# Minibinder design against an Arabidopsis thioredoxin domain

The target was the thioredoxin domain of thioredoxin domain-containing protein 9 homolog from Arabidopsis thaliana. The site was a mostly helical surface, with exposed aromatic rings among charged and polar side chains.

Target sequence: YSEIHSEKDFFSVVKASERVVCHFYRENWPCKVMDKHMSILAKQHIETRFVKIQAEKSPFLAERLKIVVLPTLALIKNTKVDDYVVGFNELGGKDDFSTEDLEERIARAQV

Starting 78-residue minibinder: SDMSEDDIKFMYDWLLNDFLEIYIVEKDPEEAEKALLEIIGFLKKVAGDLSPDRAKLVEAGIKQLEAIYNEIFKGRHQ

A model of the two together, with the target as the first chain:
């Protein structure tokens, strides 16, 4: 689970991997919760690339991908953004969801 | 911090398709114009961050997008 520090590097990551989960984040508690789950899933699903990018440092990508709520996961398959996990709305609406709840949500997009 | 030629081509194609999806498929010319201007501005920033030979490839792509912008949108302001 690694961080993208420049918006141009997003394209290199997406080009190199069939399955990418990109966490758009800021320094807040909900994004730290998501970071913990992402770090666990990255170790379990080595076929998928798990990355994060600071939304404040990625205004172009945030605009092109319509990123408004943080955290948001962009679910990318075969170079295309197929789906999004926006905040915790699909995870019970609170920060107490399990890693397995997140895993099932991501698996629904076949990422 | 440099990009390969293949990564530049991939990025350009990805961004061009993002614009074409809005303009052709969604048929939203206002959002398409906004997107194209943002893409051009972003690519200019990327070119400034690359080696001269790689920047030239991005600049060629920028010129193509600017030509597309002038073809589609320049006449709409009158």
């Amino acid at each position: 689970y690694s961080e993208i520090h420049s918006e141009k590097d997003f394209f290199s990551v997406v080009k190199a991997s069939e399955r990418v989960v990109c966490h758009f984040y800021r320094e807040n508690w909900p994004c730290k919760v998501m970071d913990k789950h992402m770090s666990i899933l990255a170790k379990q699903h080595i076929e998928t690339r798990f990355v994060k990018i600071q939304a404040e440092k990625s205004p172009f990508l945030a605009e092109r991908l319509k990123i408004v709520v943080l955290p948001t996961l962009a679910l990318i398959k075969n170079t295309k953004v197929d789906d999004y996990v926006v905040g915790f709305n699909e995870l019970g609406g609170k920060d107490d969801f399990s890693t397995e709840d997140l895993e099932e949500r991501i698996a629904r997009a076949q990422v | 911090s440099d990009m390969s030629e293949d990564d530049i081509k991939f990025m350009y194609d990805w961004l061009l398709n993002d614009f074409l999806e809005i303009y052709i498929v969604e048929k939203d010319p206002e959002e398409a114009e906004k997107a194209l201007l943002e893409i051009i501005g972003f690519l200019k920033k990327v070119a400034g961050d690359l080696s001269p030979d790689r920047a030239k490839l991005v600049e060629a792509g920028i010129k193509q997008l600017e030509a597309i912008y002038n073809e589609i949108f320049k006449g709409r302001h009158q």

The site comprised target E7, K8, F10, F11, S12, V14, K15, F60, E63 and R64 in helices, and T79 in a loop. The binder faced it mainly with helices 1 and 2. All structures and binding effects here were computed, and nothing was measured.

Each trial changed the current lead, initially the starting design, and was compared with it. Residues belong to the binder unless marked as the target's.

## Trial 1: D7G/F10D/L15F

D7G/F10D/L15F was a far poorer predicted binder than the starting design, which remained the lead. The variant could not be placed reliably on the target. D7 had hydrogen-bonded to target S12 and paired with target K15, which a glycine side chain cannot do. F10 had covered target F11, V14, K15 and T79, so aspartate plausibly brought charge onto a largely nonpolar patch. Position 15, against target F11 and F60, also became bulkier.

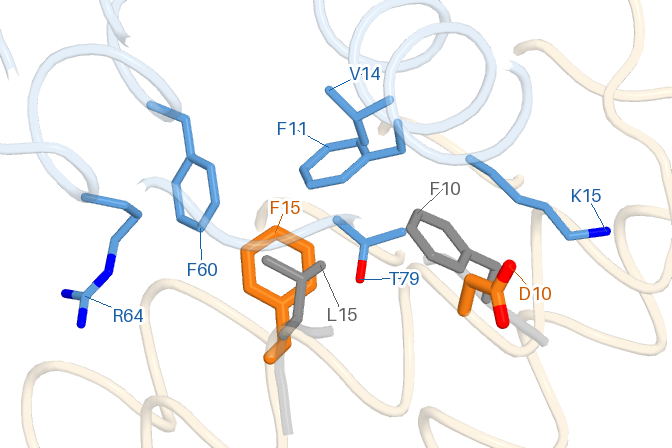
F10D and L15F near target F11, V14, K15, F60, R64 and T79, with old side chains gray, new ones orange and target residues blue. Throughout, dashed lines are the polar contacts of just the one model drawn; the description keeps to bonds found in a majority of the models.

## Trial 2: L15Q/K34S/D49H

By the model, L15Q/K34S/D49H was much less likely to bind. No dependable pose emerged. Glutamine put a polar amide where L15 had met target F11 and F60, and serine removed the charge that had paired K34 with target E63. Either could have hurt, whereas D49 had no consistent contact to lose.

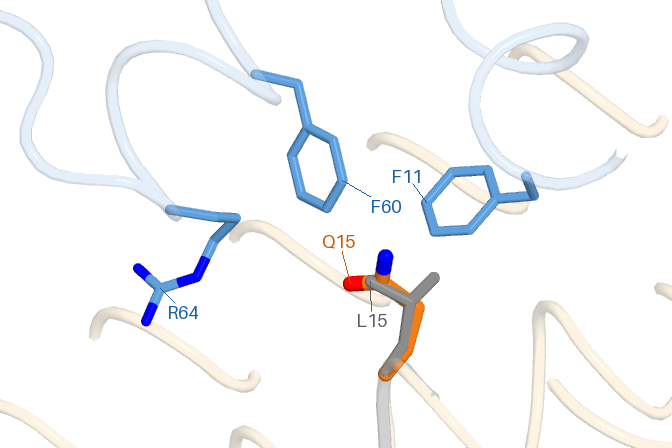
L15Q near target F11, F60 and R64, with the variant superimposed on the earlier pose.

## Trial 3: D7E/E38Q/D49E

D7E/E38Q/D49E scored above the starting design and became the current lead. E38 had formed a salt bridge with target R64 but lay close to the like charge of target E63. Neutral Q38 still touched target F60, hydrogen-bonded to target R64 and now rested against target E63, probably relieving the repulsion.

E7 kept the hydrogen bond to target S12, though not the salt bridge to target K15. The longer E49 reached target S6 with a hydrogen bond and leaned on target K8. The gain could not be assigned to one substitution.

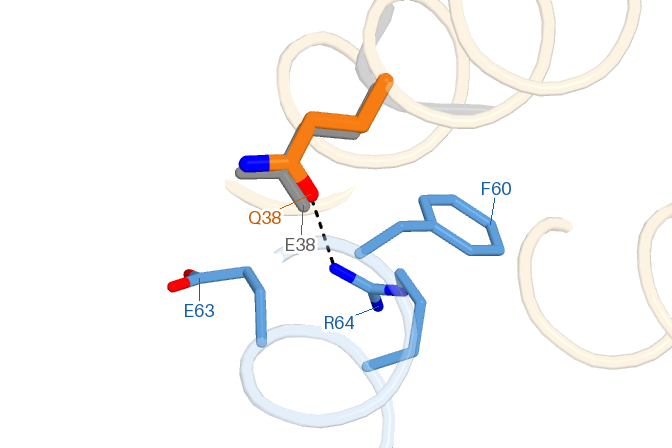
E38Q beside target F60, E63 and R64.

## Trial 4: F10V/W14M/E71K

F10V/W14M/E71K gave a better predicted binder, and all three substitutions were carried forward. V10 retained target K15 and T79 from the broader footprint of F10. W14 had touched target F11 and L65 and hydrogen-bonded to the backbone of target T79; M14 instead lay against target F11, V14 and T79. Position 71, in helix 3, stayed off the interface.

D6 gained contact with target K15, while the K45 salt bridge to target E7 and the E49 hydrogen bond to target S6 disappeared. Two smaller side chains may have let helix 1 settle more comfortably, though neither was tested alone.

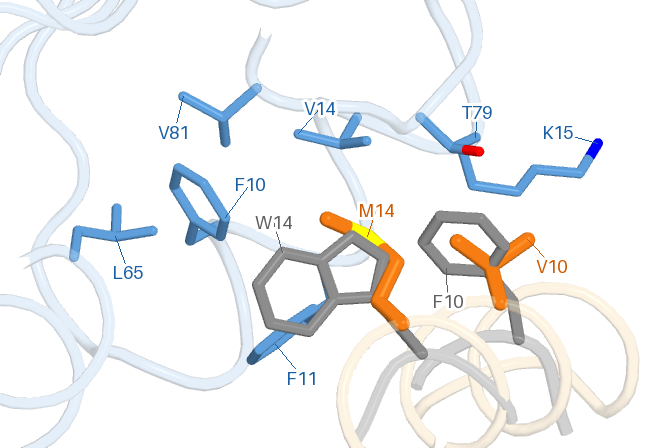
W14M and F10V among target F10, F11, V14, K15, L65, T79 and V81.

## Trial 5: K45R/R54N/E59R

K45R/R54N/E59R scored about level with the current lead and was not kept. K45 had grazed target E7, and R45 only brushed target F60. Positions 54 and 59, in helix 3, had no lasting target contact before or after, which probably explained the tolerance. A salt bridge appeared between E49 and target K8 without evident benefit.

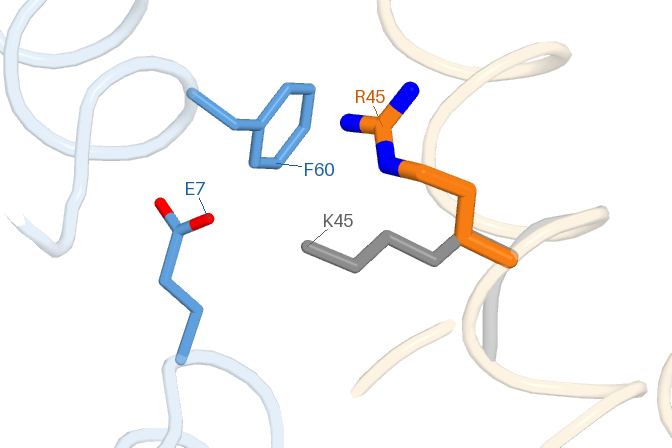
K45R with target E7 and F60.

## Trial 6: K34A/F42L/V46R

With K34A/F42L/V46R, the design was far less likely to bind, by the model. Its position on the target was uncertain. Alanine could not replace the K34 salt bridge to target E63, and leucine offered less surface than the F42 ring that had spanned target E7, F11 and F60. Arginine put positive charge where V46 had touched target K8, a possible source of repulsion.

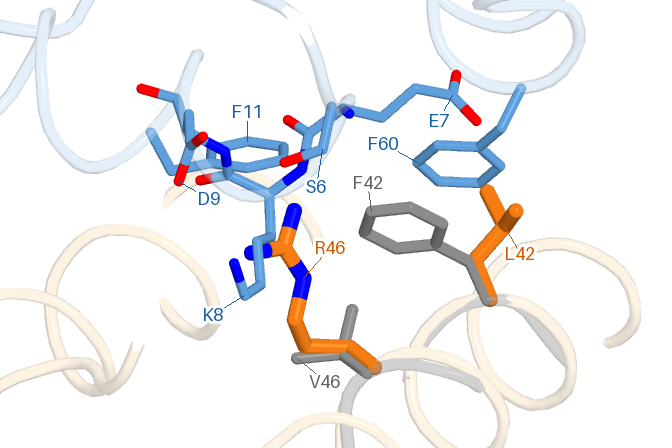
F42L and V46R near target S6, E7, K8, D9, F11 and F60, overlaid on the earlier pose.

## Trial 7: L15F/K45I/V46I

L15F/K45I/V46I scored far below the current lead. F15 still met target F11 and F60, and I46 still met target K8, while I45 lost a marginal contact with target E7. Q38 came away from target F60, and E49 paired with target K8. The larger side chains may have disturbed a close fit, but these modest contact changes did not explain so large a drop.

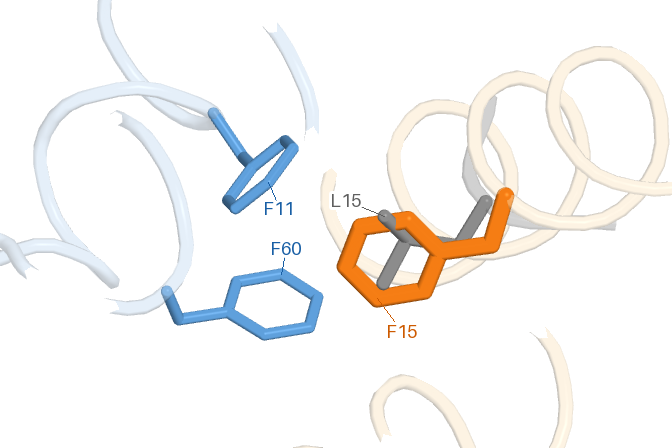
L15F against target F11 and F60.

## Trial 8: V10L/M14L/F42Q

A much poorer predicted binder resulted from V10L/M14L/F42Q. The model found no convincing arrangement of the pair. Both leucines stayed hydrophobic but changed the shapes that had fitted around target T79, including the unbranched M14 on target F11 and V14. Glutamine replaced the F42 ring with a polar group, presumably a poor partner for target F11 and F60.

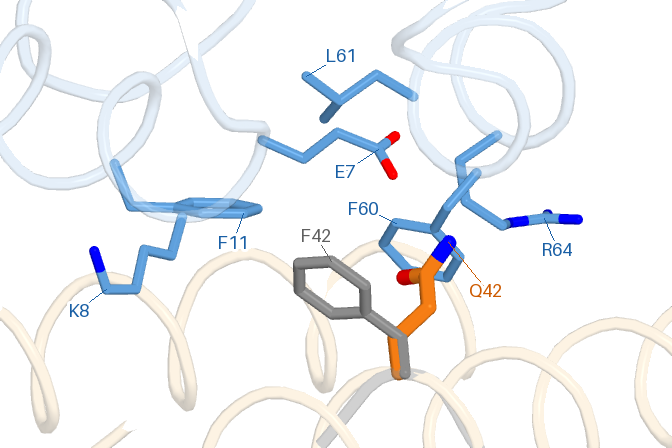
F42Q near target E7, K8, F11, F60, L61 and R64, superimposed on the earlier pose.

## Trial 9: S1T/L15H/E49L

The model rated S1T/L15H/E49L much less likely to bind. The binding geometry was unresolved. S1 had hydrogen-bonded to target K8, an ability threonine shares, and E49 had only skimmed that lysine. Histidine at position 15 was the likelier culprit, since it placed a polar ring where leucine had met target F11 and F60.

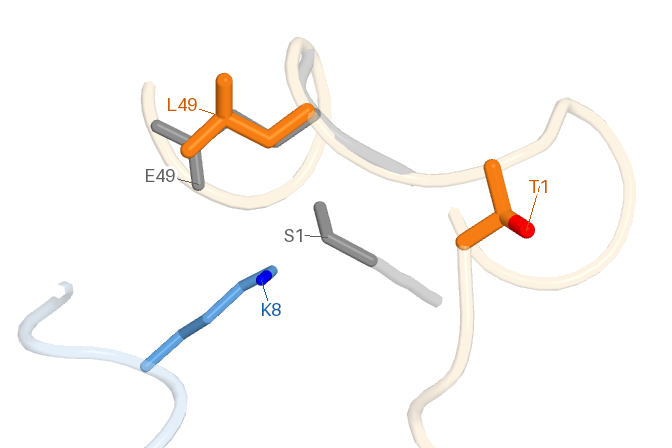
S1T and E49L around target K8, overlaid on the earlier pose.

## Trial 10: D18E/F42P/E49I

D18E/F42P/E49I was a far poorer predicted binder than the current lead. It had no trustworthy pose. Proline removed the ring that had contacted target E7, F11 and F60, and may also have distorted helix 2. The other changes looked milder: position 18 kept the charge that had paired with target R64, and position 49 had been peripheral.

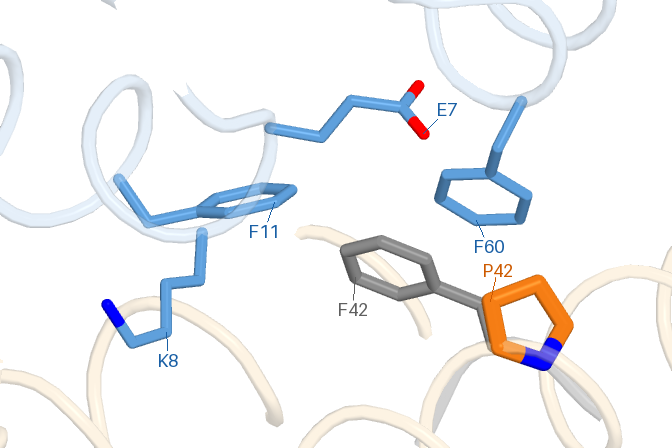
F42P near target E7, K8, F11 and F60, superimposed on the earlier pose.

## Trial 11: V10T/Q38N/F42Q

V10T/Q38N/F42Q scored well below the current lead, by a large margin. The variant could not be positioned with confidence. Threonine added a hydroxyl where V10 had touched target K15 and T79, and asparagine shortened the amide that had reached target R64. As in trial 8, glutamine at position 42 probably left target F11 and F60 poorly covered.

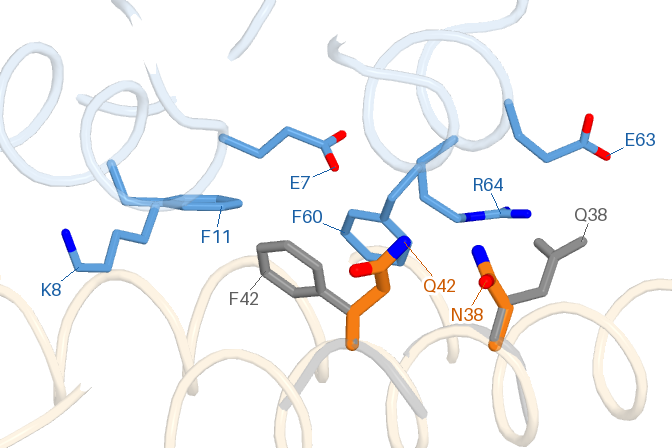
F42Q and Q38N near target E7, K8, F11, F60, E63 and R64, overlaid on the earlier pose.

## Trial 12: E7L/V10G/Q38L

By the model, E7L/V10G/Q38L was far less likely to bind. Both leucines remained in contact, but L7 could not hydrogen-bond to target S12, nor L38 to target R64. G10 lost target T79 and scarcely reached target K15. D6 also left target K15, and K34 lost its salt bridge to target E63. New polar contacts, from K45 to target E7 and from E49 to target S6 and K8, apparently could not compensate.

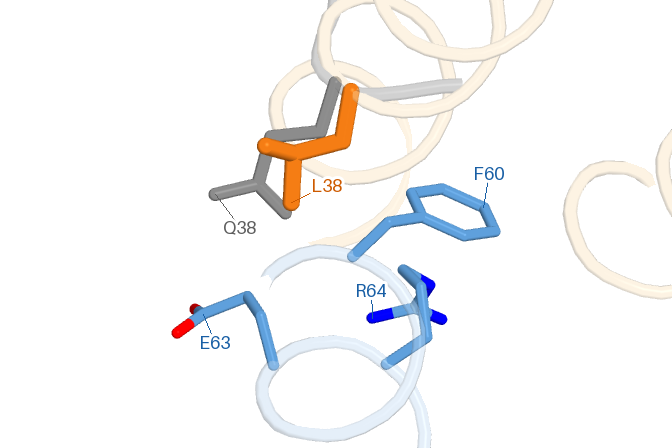
Q38L beside target F60, E63 and R64.

## Trial 13: D6N/E7M/A35Y

D6N/E7M/A35Y made a much poorer predicted binder. Positions 6 and 7 both lost target K15, and M7 touched target S12 without a hydrogen bond. Where A35 had grazed target R64, tyrosine lay against target F60 and R64. Its bulk may have displaced other partners, since D18 and Q38 lost their polar links to that arginine. V10 also left target T79, while K45 and E49 gained the same contacts as in trial 12.

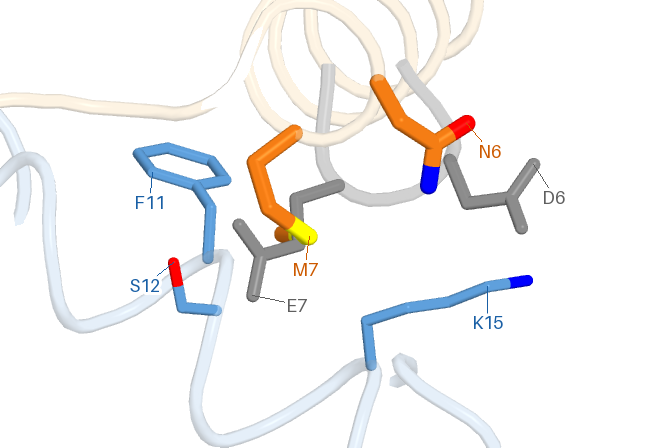
E7M and D6N near target F11, S12 and K15.

## Trial 14: D18F/A35G/L50K

D18F/A35G/L50K scored far below the current lead. F18 traded the salt bridge with target R64 for packing against target R64 and L65, and G35 remained marginal. L50 had rested on target K8, whereas K50 brought a like charge close to it.

S1 lost its hydrogen bonds to target K8, Q38 left target F60, and E31 approached the like charge of target E63. Together these changes probably outweighed new contacts of E26 with target K66 and I39 with target R64.

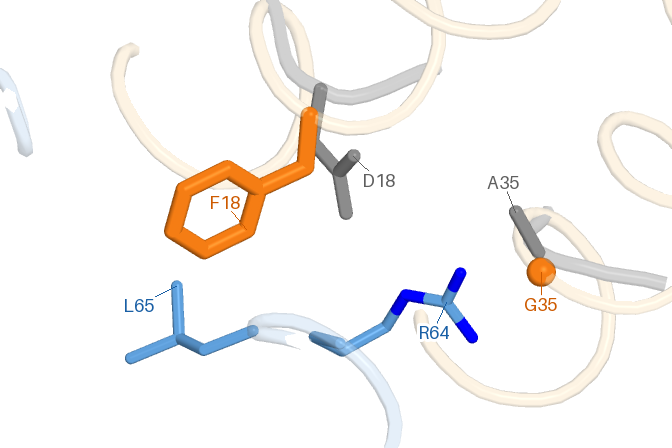
D18F and A35G near target R64 and L65.

## Trial 15: E7W/D18R/K34D

E7W/D18R/K34D was much less likely to bind, according to the model. No reliable complex was obtained. D18 had paired with target R64 and K34 with target E63, so both charge reversals probably turned attraction into repulsion. Tryptophan also put a large ring where E7 had hydrogen-bonded to target S12.

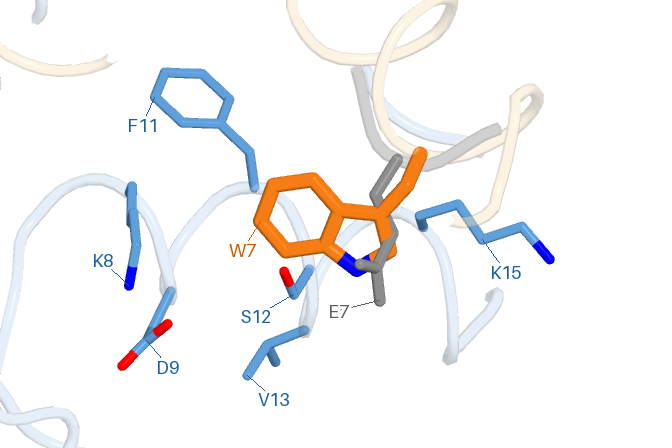
E7W near target K8, D9, F11, S12, V13 and K15, superimposed on the earlier pose.

## Trial 16: E7Q/Q38P/V46L

The E7Q/Q38P/V46L variant was a far poorer predicted binder. Q7 preserved the contacts with target S12 and K15, and L46 stayed on target K8. P38, however, lost the hydrogen bond to target R64 and only brushed target F60 and E63. Proline may have bent helix 2, consistent with K34 losing target E63 and L50 losing target K8.

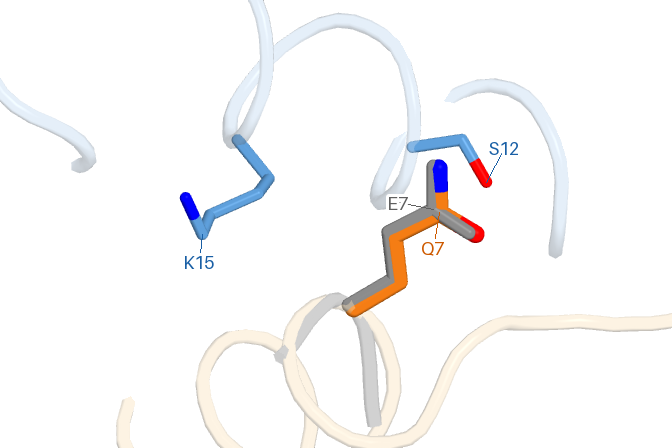
Close-up of E7Q with target S12 and K15.

## Trial 17: D6E/D18E/Q38R

D6E/D18E/Q38R scored far below the current lead. E18 kept the salt bridge to target R64 and added packing, while E6 had only slight contact with target K15. R38 gave up target F60 and R64 to pair with target E63, and K34 lost its own bridge there. Arginine thus seemed to take over an existing interaction at the cost of those glutamine had made.

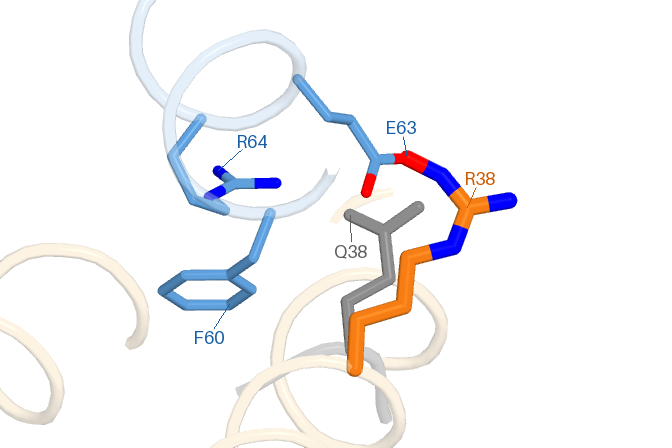
Q38R beside target F60, E63 and R64.

## The resulting design

The best design came from trial 4 and carried D7E/F10V/W14M/E38Q/D49E/E71K. It was a better predicted binder than the start, with a confidently modelled interface.

Final sequence: SDMSEDEIKVMYDMLLNDFLEIYIVEKDPEEAEKALLQIIGFLKKVAGELSPDRAKLVEAGIKQLEAIYNKIFKGRHQ

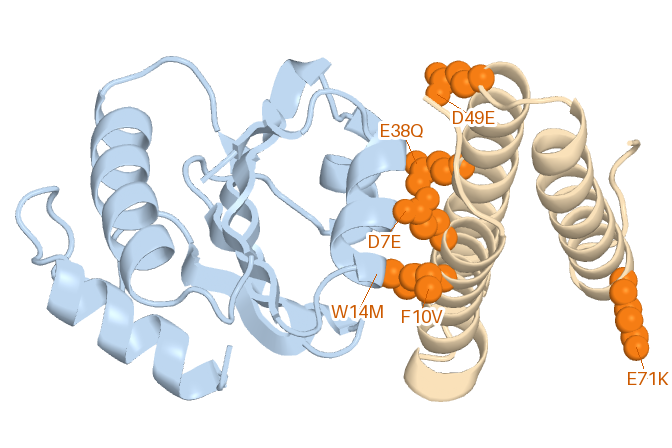
The final complex, with the target pale blue, the binder pale orange and side chains that differ from the start as orange spheres.

## What the predictions favored

The predictions favored hydrophobic cover for target F11 and F60, supplied by M11, M14, L15, I39 and F42. Every variant that replaced L15 or F42 was a much poorer predicted binder, even with another hydrophobic residue, so shape appeared to matter too. Valine at position 10 and methionine at 14 suited the edge near target T79. Because substitutions came in groups, all these preferences remained inferences.

Around that core, the model favored an acid at 18 for target R64, lysine at 34 for target E63, and neutral glutamine at 38, which touched target F60 while hydrogen-bonding to R64. Glutamate at 7 supplied a hydrogen bond to target S12. Target K8 was met by hydrogen bonds from S1 and by nonpolar M3, V46 and L50.

The predictions argued against polar residues in the core, proline in helix 2, reversed charges at 18 and 34, and positive charge beside target K8. Extra peripheral salt bridges did not rescue designs that had lost contacts elsewhere.